# Side-chain swaps in a minibinder against a four helix bundle protein

The target was a four helix bundle protein from a Saprospiraceae bacterium.

Target sequence: MPSNHALDSIENFRRESLSLLLQIDQNIRELSAWTRMHEGRPSRALVEDMNRLKLRRTSLIRLLEELEGASSAYWAVRKKDAQRLFRRGRAALQSVTETIGRSQR

Starting binder: SSSSSEIRAYLRLLILGLESEEDAKSAKSIVRFAFRSGEIDEETYREFLRAIEEFRRRRRARESSSSS

Predicted starting complex, target first:
Amino acid sequence: MPSNHALDSIENFRRESLSLLLQIDQNIRELSAWTRMHEGRPSRALVEDMNRLKLRRTSLIRLLEELEGASSAYWAVRKKDAQRLFRRGRAALQSVTETIGRSQR
Amino acid sequence: SSSSSEIRAYLRLLILGLESEEDAKSAKSIVRFAFRSGEIDEETYREFLRAIEEFRRRRRARESSSSS
Repeated sequence: MPSNHALDSIENFRRESLSLLLQIDQNIRELSAWTRMHEGRPSRALVEDMNRLKLRRTSLIRLLEELEGASSAYWAVRKKDAQRLFRRGRAALQSVTETIGRSQR
Repeated sequence: SSSSSEIRAYLRLLILGLESEEDAKSAKSIVRFAFRSGEIDEETYREFLRAIEEFRRRRRARESSSSS
């Protein structure tokens, strides 16, 4: 996981957010494949995790579009909200890991 | 860099695994961000965009033929 310093500059934030988007997208695909193999019998927790990941994917994409070409002044105003949205995406990934871990006990 | 080849490999898998219009829209955005960040070059970017649009075209054709 990146340190808080890694999210301070807009360049680093974009790079870390791209990495996070790839992880989110990969997990959505893996969850979708799993549900197809199990004839559409996913748990409520798994469905909620997948929907949350899709929400975070959309939100991060919109944020990165907003930040494209952004000035340093704009970044200074937006940074805390952007970092919060990044942390929400990371939390959605943690939830998937915990849900899968519970099902494998 | 060495991480660029890994990102290119992930993007190729992402595109090969497209199953929905929602995923295709997301893939276009992700590929654009990879290009803007310097992780892929323009030739690779255009290649991935063409593959995504081909998926969308095939999907639309399949939907039209089943309704007509």

All structures and outcomes here came from computer predictions rather than measurements, and real binding may differ.

## Trial 1: Leu13 and Asp23

The starting binder, the first reference, received glutamate in place of Leu13 and glutamine in place of Asp23. Leu13 had grazed the target's Arg29, while Asp23 had formed a salt bridge with the target's Arg57 despite lying near its like-charged Asp25.

The variant's predicted binding underperformed the reference. Glu13 found no lasting partner, and Gln23 only brushed Arg29. The binder's Ser26 moved its hydrogen bond from Arg57 to Asp25, and its Ile30 gained contact with the target's Leu21. A looser hold on Arg57 may have mattered, but the swaps could not be judged separately.

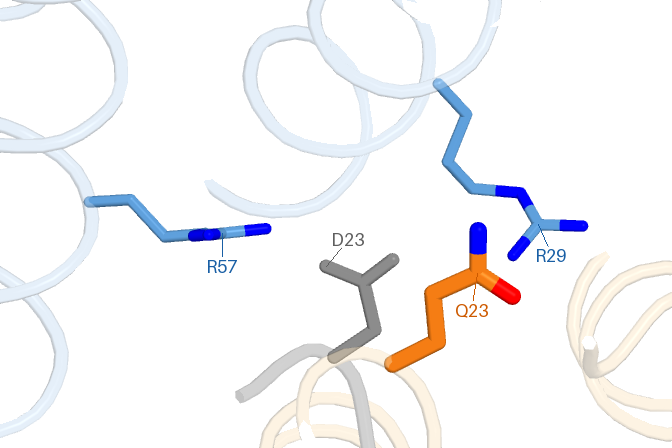
Glutamine in place of Asp23 near the target's Arg29 and Arg57, with the old side chain gray, the new one orange and target residues blue. The close-ups each come from a single predicted structure, whose polar contacts are dashed; the text counts only contacts that most of the models share.

## Trial 2: Ser26

Tyrosine went in place of Ser26, which had rested against the target's Arg57 from the binder's second helix and hydrogen-bonded to it.

The predicted consequence was greatly weakened binding. No reliable arrangement of the complex emerged, perhaps because a large ring could not fit where serine had sat.

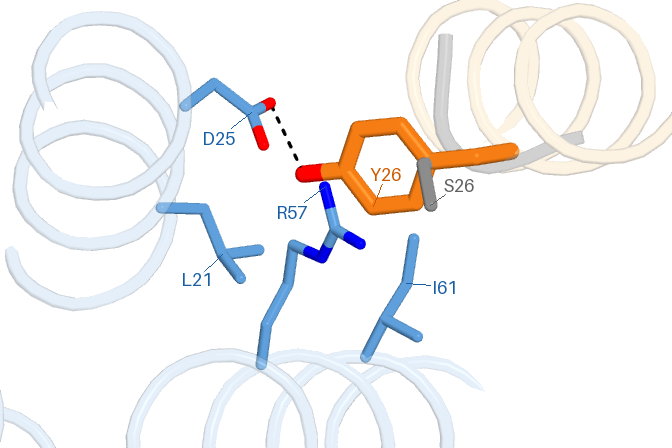
Tyrosine in place of Ser26, with the target's Leu21, Asp25, Arg57 and Ile61.

## Trial 3: Ala34

This trial put proline in place of Ala34, a second-helix residue in slight contact with the target's Leu18.

The model called it a far worse binder. Pro34 and the binder's Phe33 both settled against Leu18, and Ile30 reached the target's Leu21, so the added contacts did not explain the result. Proline lacks the backbone hydrogen that helices rely on and probably strained this one.

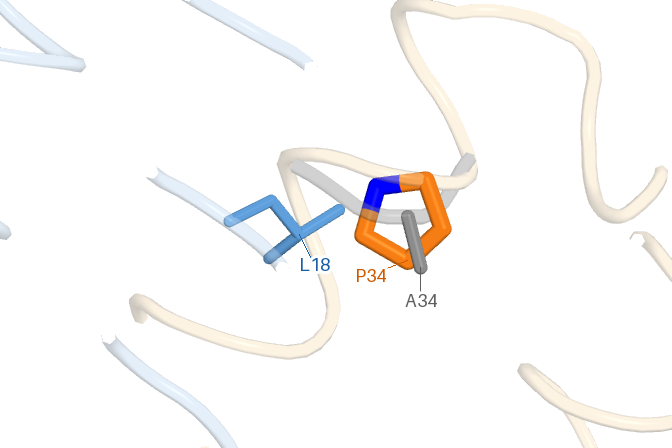
Proline in place of Ala34, beside the target's Leu18.

## Trial 4: Leu13 and Asp23

The swaps were tyrosine in place of Leu13, which had skimmed the target's Arg29, and leucine in place of Asp23, the salt-bridge partner of the target's Arg57.

The pair was a large loss for predicted binding, and the binder could not be placed with confidence. Leucine cannot form a salt bridge and tyrosine adds bulk, but either or both could have been responsible.

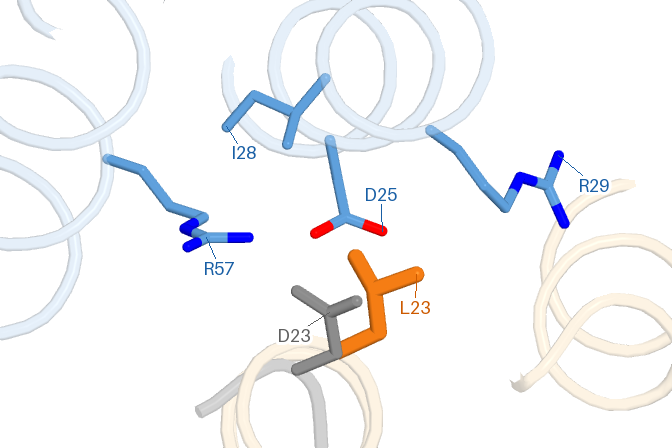
Leucine in place of Asp23, with the target's Asp25, Ile28, Arg29 and Arg57.

## Trial 5: Phe33

The binder took tyrosine in place of Phe33. That second-helix ring had nestled among the target's Leu21, Ile61, Leu64 and Glu65.

This variant's modelled binding fell far short of the reference, with no dependable bound structure. Tyrosine adds only a hydroxyl, which suggested that this largely hydrophobic patch had little tolerance for extra length or polarity.

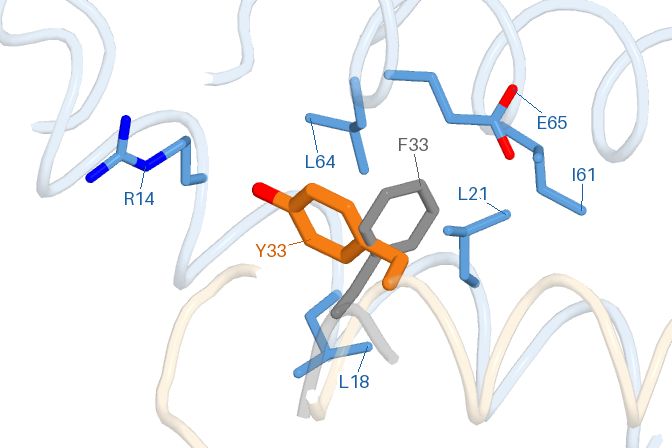
Tyrosine in place of Phe33, with target residues including Leu21, Ile61, Leu64 and Glu65.

## Trial 6: Phe33

Next came histidine in place of Phe33, the ring lying against the target's Leu21, Ile61, Leu64 and Glu65.

The expected consequence was much weaker binding, and the binder's placement was again uncertain. Histidine is smaller than phenylalanine, so polarity looked a likelier problem than size. Its ring nitrogens would find few hydrogen-bond partners among leucines and isoleucine.

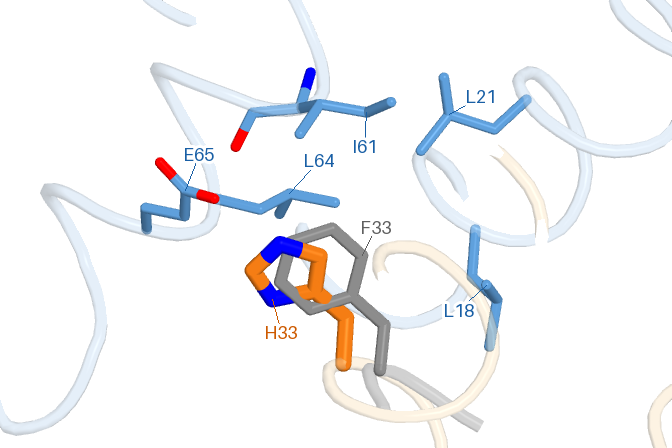
Histidine in place of Phe33, with the target's Leu18, Leu21, Ile61, Leu64 and Glu65.

## Trial 7: Glu19

Glutamine went in place of Glu19, a binder loop residue that had made a salt bridge with the target's Arg36.

The prediction was a worse binder. Gln19 still hydrogen-bonded to Arg36, while the binder's Ser26 lost its hydrogen bond to the target's Arg57. Since glutamine has nearly the shape of glutamate, the missing negative charge was the likely cost.

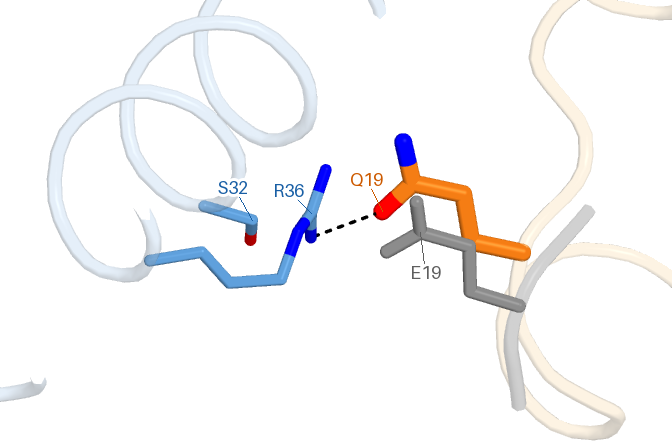
Glutamine in place of Glu19, near the target's Ser32 and Arg36.

## Trial 8: Phe33

This trial put leucine in place of Phe33, at the patch formed by the target's Leu21, Ile61, Leu64 and Glu65.

The swap was a gain for predicted binding, and the variant became the reference. Leu33 leaned on Leu64 and the binder's Ile30 picked up Leu21, although its Arg32 lost a salt bridge with Glu65. Leucine probably kept the site hydrophobic while letting the helix sit more comfortably.

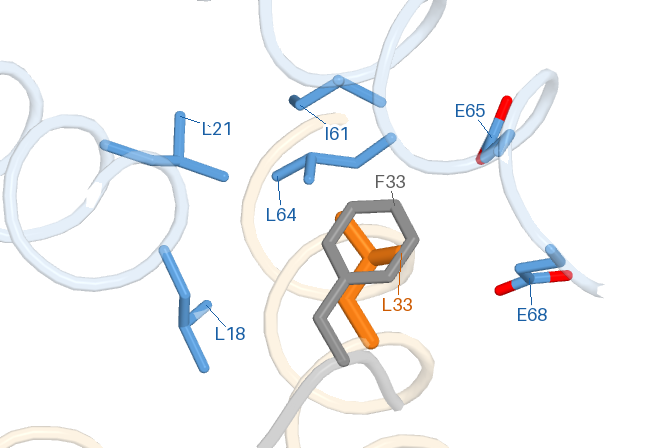
Leucine in place of Phe33, with target residues including Leu21, Ile61, Leu64 and Glu65.

## Trial 9: Tyr45

The Leu33 reference received lysine in place of Tyr45, a third-helix residue with no consistent target contact.

The variant's computed binding paralleled the reference, and the swap was not kept. Lys45 also stayed clear of the target, the likely reason it mattered so little. The binder's Arg32 lost its salt bridge with the target's Glu68 at no evident cost.

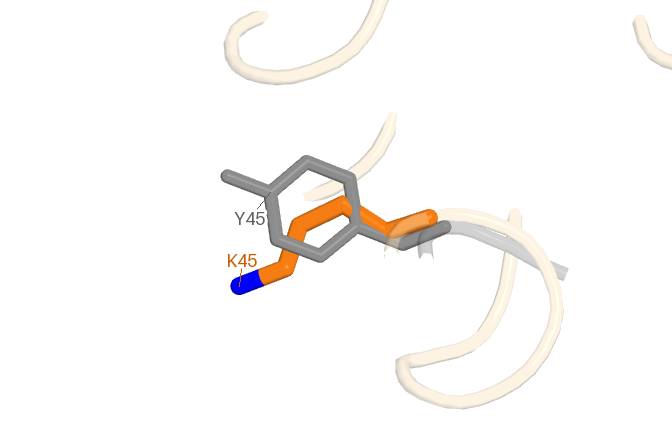
Lysine in place of Tyr45, with no target residue close enough to be drawn.

## Trial 10: Glu22

Aspartate went in place of Glu22, which had lain along the target's Lys54 and formed salt bridges with it and Arg57.

The predicted consequence was preserved binding, and the reference stood. The shorter Asp22 held no stable contact with the target. Either those salt bridges contributed little, or a negative charge in the vicinity was enough.

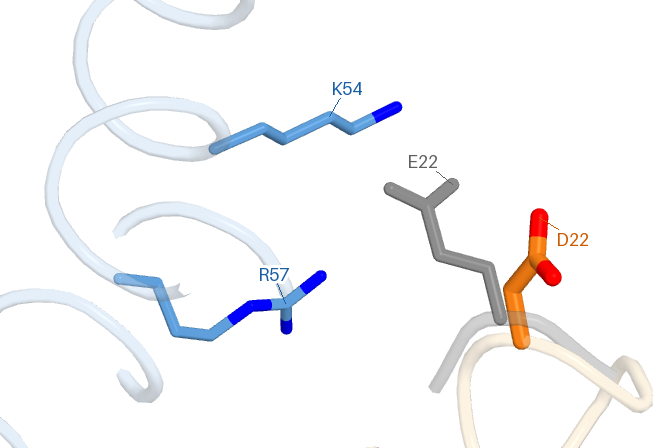
Aspartate in place of Glu22, with the target's Lys54 and Arg57.

## Trial 11: Leu14

The swap was tryptophan in place of Leu14, a first-helix residue that had rested on the target's Arg29.

The model returned a much worse binder. Trp14 touched Arg29 and the target's Asp25 and hydrogen-bonded to the latter, but the binder's Ile30 lost contact with Asp25. The large ring may have made its own contacts at the expense of the second helix's fit.

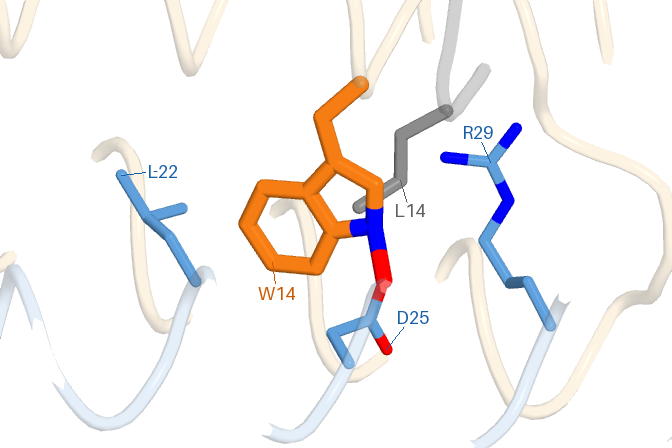
Tryptophan in place of Leu14, with the target's Leu22, Asp25 and Arg29.

## Trial 12: Ser37

Lysine went in place of Ser37, a second-helix residue that had just reached the target's Leu18.

This was a heavy loss for expected binding. Lys37 lay against the target's Arg15, and the binder's Glu22 lost its salt bridge with the target's Arg57. Setting a long, positive side chain beside an arginine was plausibly unfavorable.

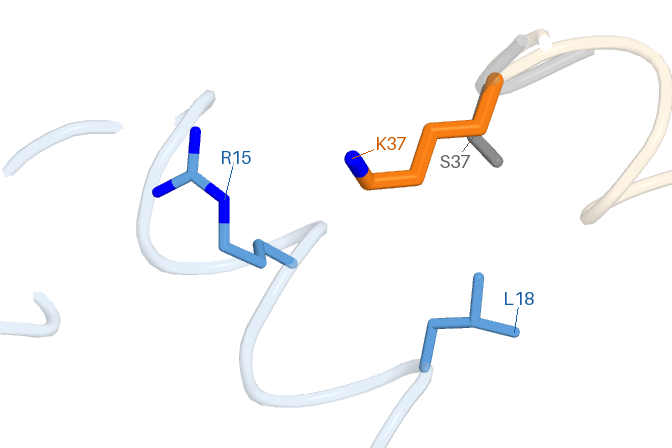
Lysine in place of Ser37, near the target's Arg15 and Leu18.

## Trial 13: Leu14 and Arg36

The binder took valine in place of Leu14 and serine in place of its own Arg36. Leu14 had sat against the target's Arg29, and Arg36 had only grazed the target's Glu68.

The variant's predicted binding outperformed the reference, so both swaps were carried forward with Leu33. Val14 kept the Arg29 contact and Ser36 hydrogen-bonded to Glu68, while the binder's Asp23 lost its salt bridge with the target's Arg57. Shorter side chains may have allowed a snugger fit, though neither swap could be credited alone.

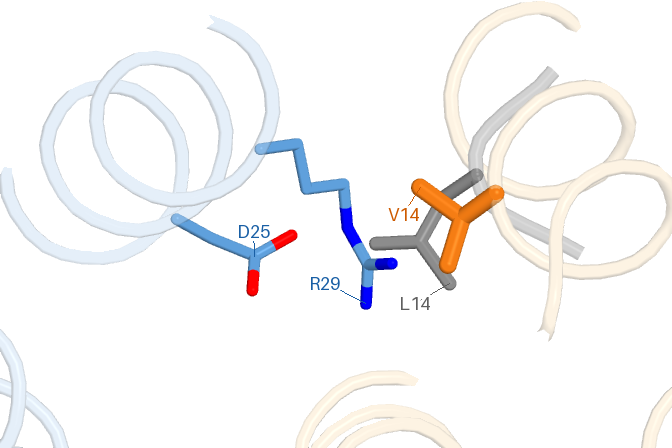
Valine in place of Leu14, with the target's Asp25 and Arg29.

## Trial 14: Leu33

The new reference received tyrosine in place of Leu33, which by now contacted the target's Ile61, Leu64 and Glu65.

The computed consequence was sharply weakened binding, with no trustworthy placement of the binder. As in trial 5, a bulky ring with a polar tip seemed ill-suited to this patch.

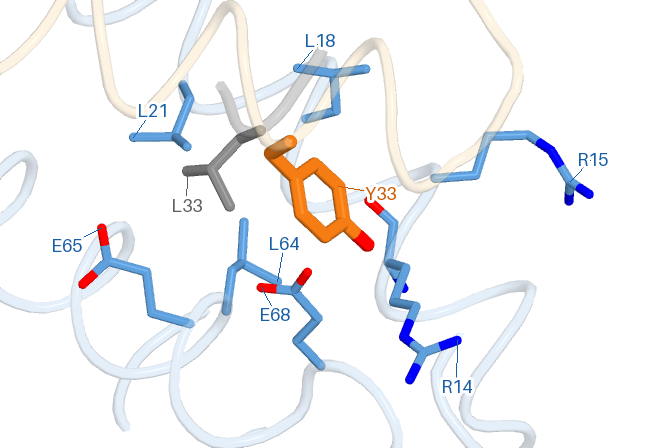
Tyrosine in place of Leu33, with target residues including Leu18, Leu21, Leu64 and Glu65.

## Trial 15: Ser29 and Ser37

The swaps were tryptophan in place of Ser29 and aspartate in place of Ser37. Ser29 had sat against the target's Ile61, and Ser37 had lightly touched the target's Arg14 and Leu18.

The prediction was a far worse binder, and the model could not settle on a complex. Tryptophan may have crowded Ile61, or a charge near Leu18 may have been unwelcome. The trial could not separate these possibilities.

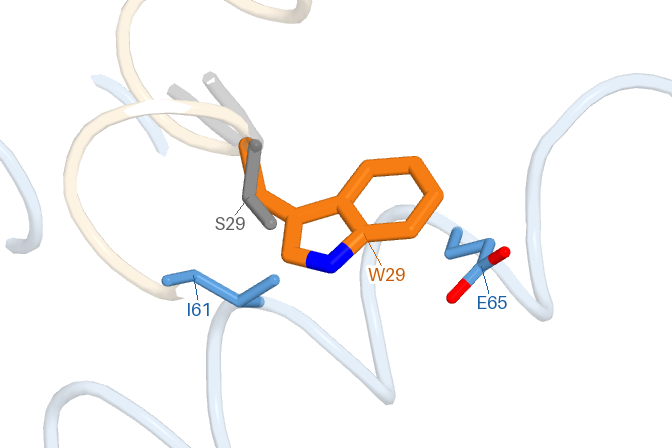
Tryptophan in place of Ser29, with the target's Ile61 and Glu65.

## Trial 16: Ala34

Arginine went in place of Ala34, which had sat at the edge of the target's Leu18.

The swap was a large loss for modelled binding. Arg34 stretched across the target's Leu18 and Leu22, and the binder's Asp23 regained its salt bridge with Arg57. However, the binder's Ile7 lost Leu22, and its Tyr10 lost hydrogen bonds to the target's Asp25 and the backbone of Gln26. Arginine apparently displaced the first helix.

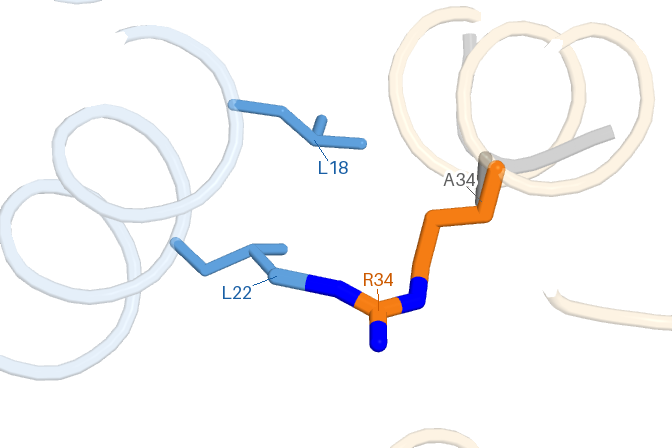
Arginine in place of Ala34, with the target's Leu18 and Leu22.

## What the predictions favor

The best design came from trial 13 and carried Val14, Leu33 and Ser36. Its interface was modelled with confidence, and its predicted binding was far better than the starting binder's.

Final binder: SSSSSEIRAYLRLVILGLESEEDAKSAKSIVRLAFSSGEIDEETYREFLRAIEEFRRRRRARESSSSS

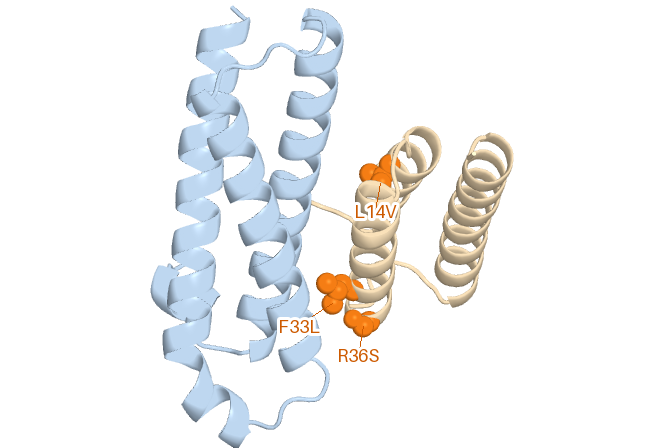
The final complex, with the target pale blue, the binder pale orange and the side chains that differ from the start as orange spheres.

The predictions favored a compact hydrophobic face on the binder's second helix, with Leu33 against the target's Ile61, Leu64 and Glu65, and Ile30 against its Leu21 and Asp25. On the first helix, Ile7 and Tyr10 covered the target's Leu22, and Tyr10 hydrogen-bonded to Asp25 and the Gln26 backbone. Ile7, Tyr10 and Ile30 were never varied.

Around that core, the model preferred small binder residues: Ser26 by the target's Arg57, Ser29 by Ile61, Ala34 and Ser37 by Leu18, Val14 by Arg29 and Ser36 by Glu68. The evidence for Ser29, Val14 and Ser36 came from paired swaps. It also favored a negative charge at binder position 19, facing the target's Arg36, while position 22 accepted either acidic residue.

The predictions argued against polar rings at binder position 33, large rings at 14 or 26, proline or arginine at 34, and lysine at 37. Several poor variants gained contacts, so a good fit for both helices appeared to matter more than a longer reach for any one side chain.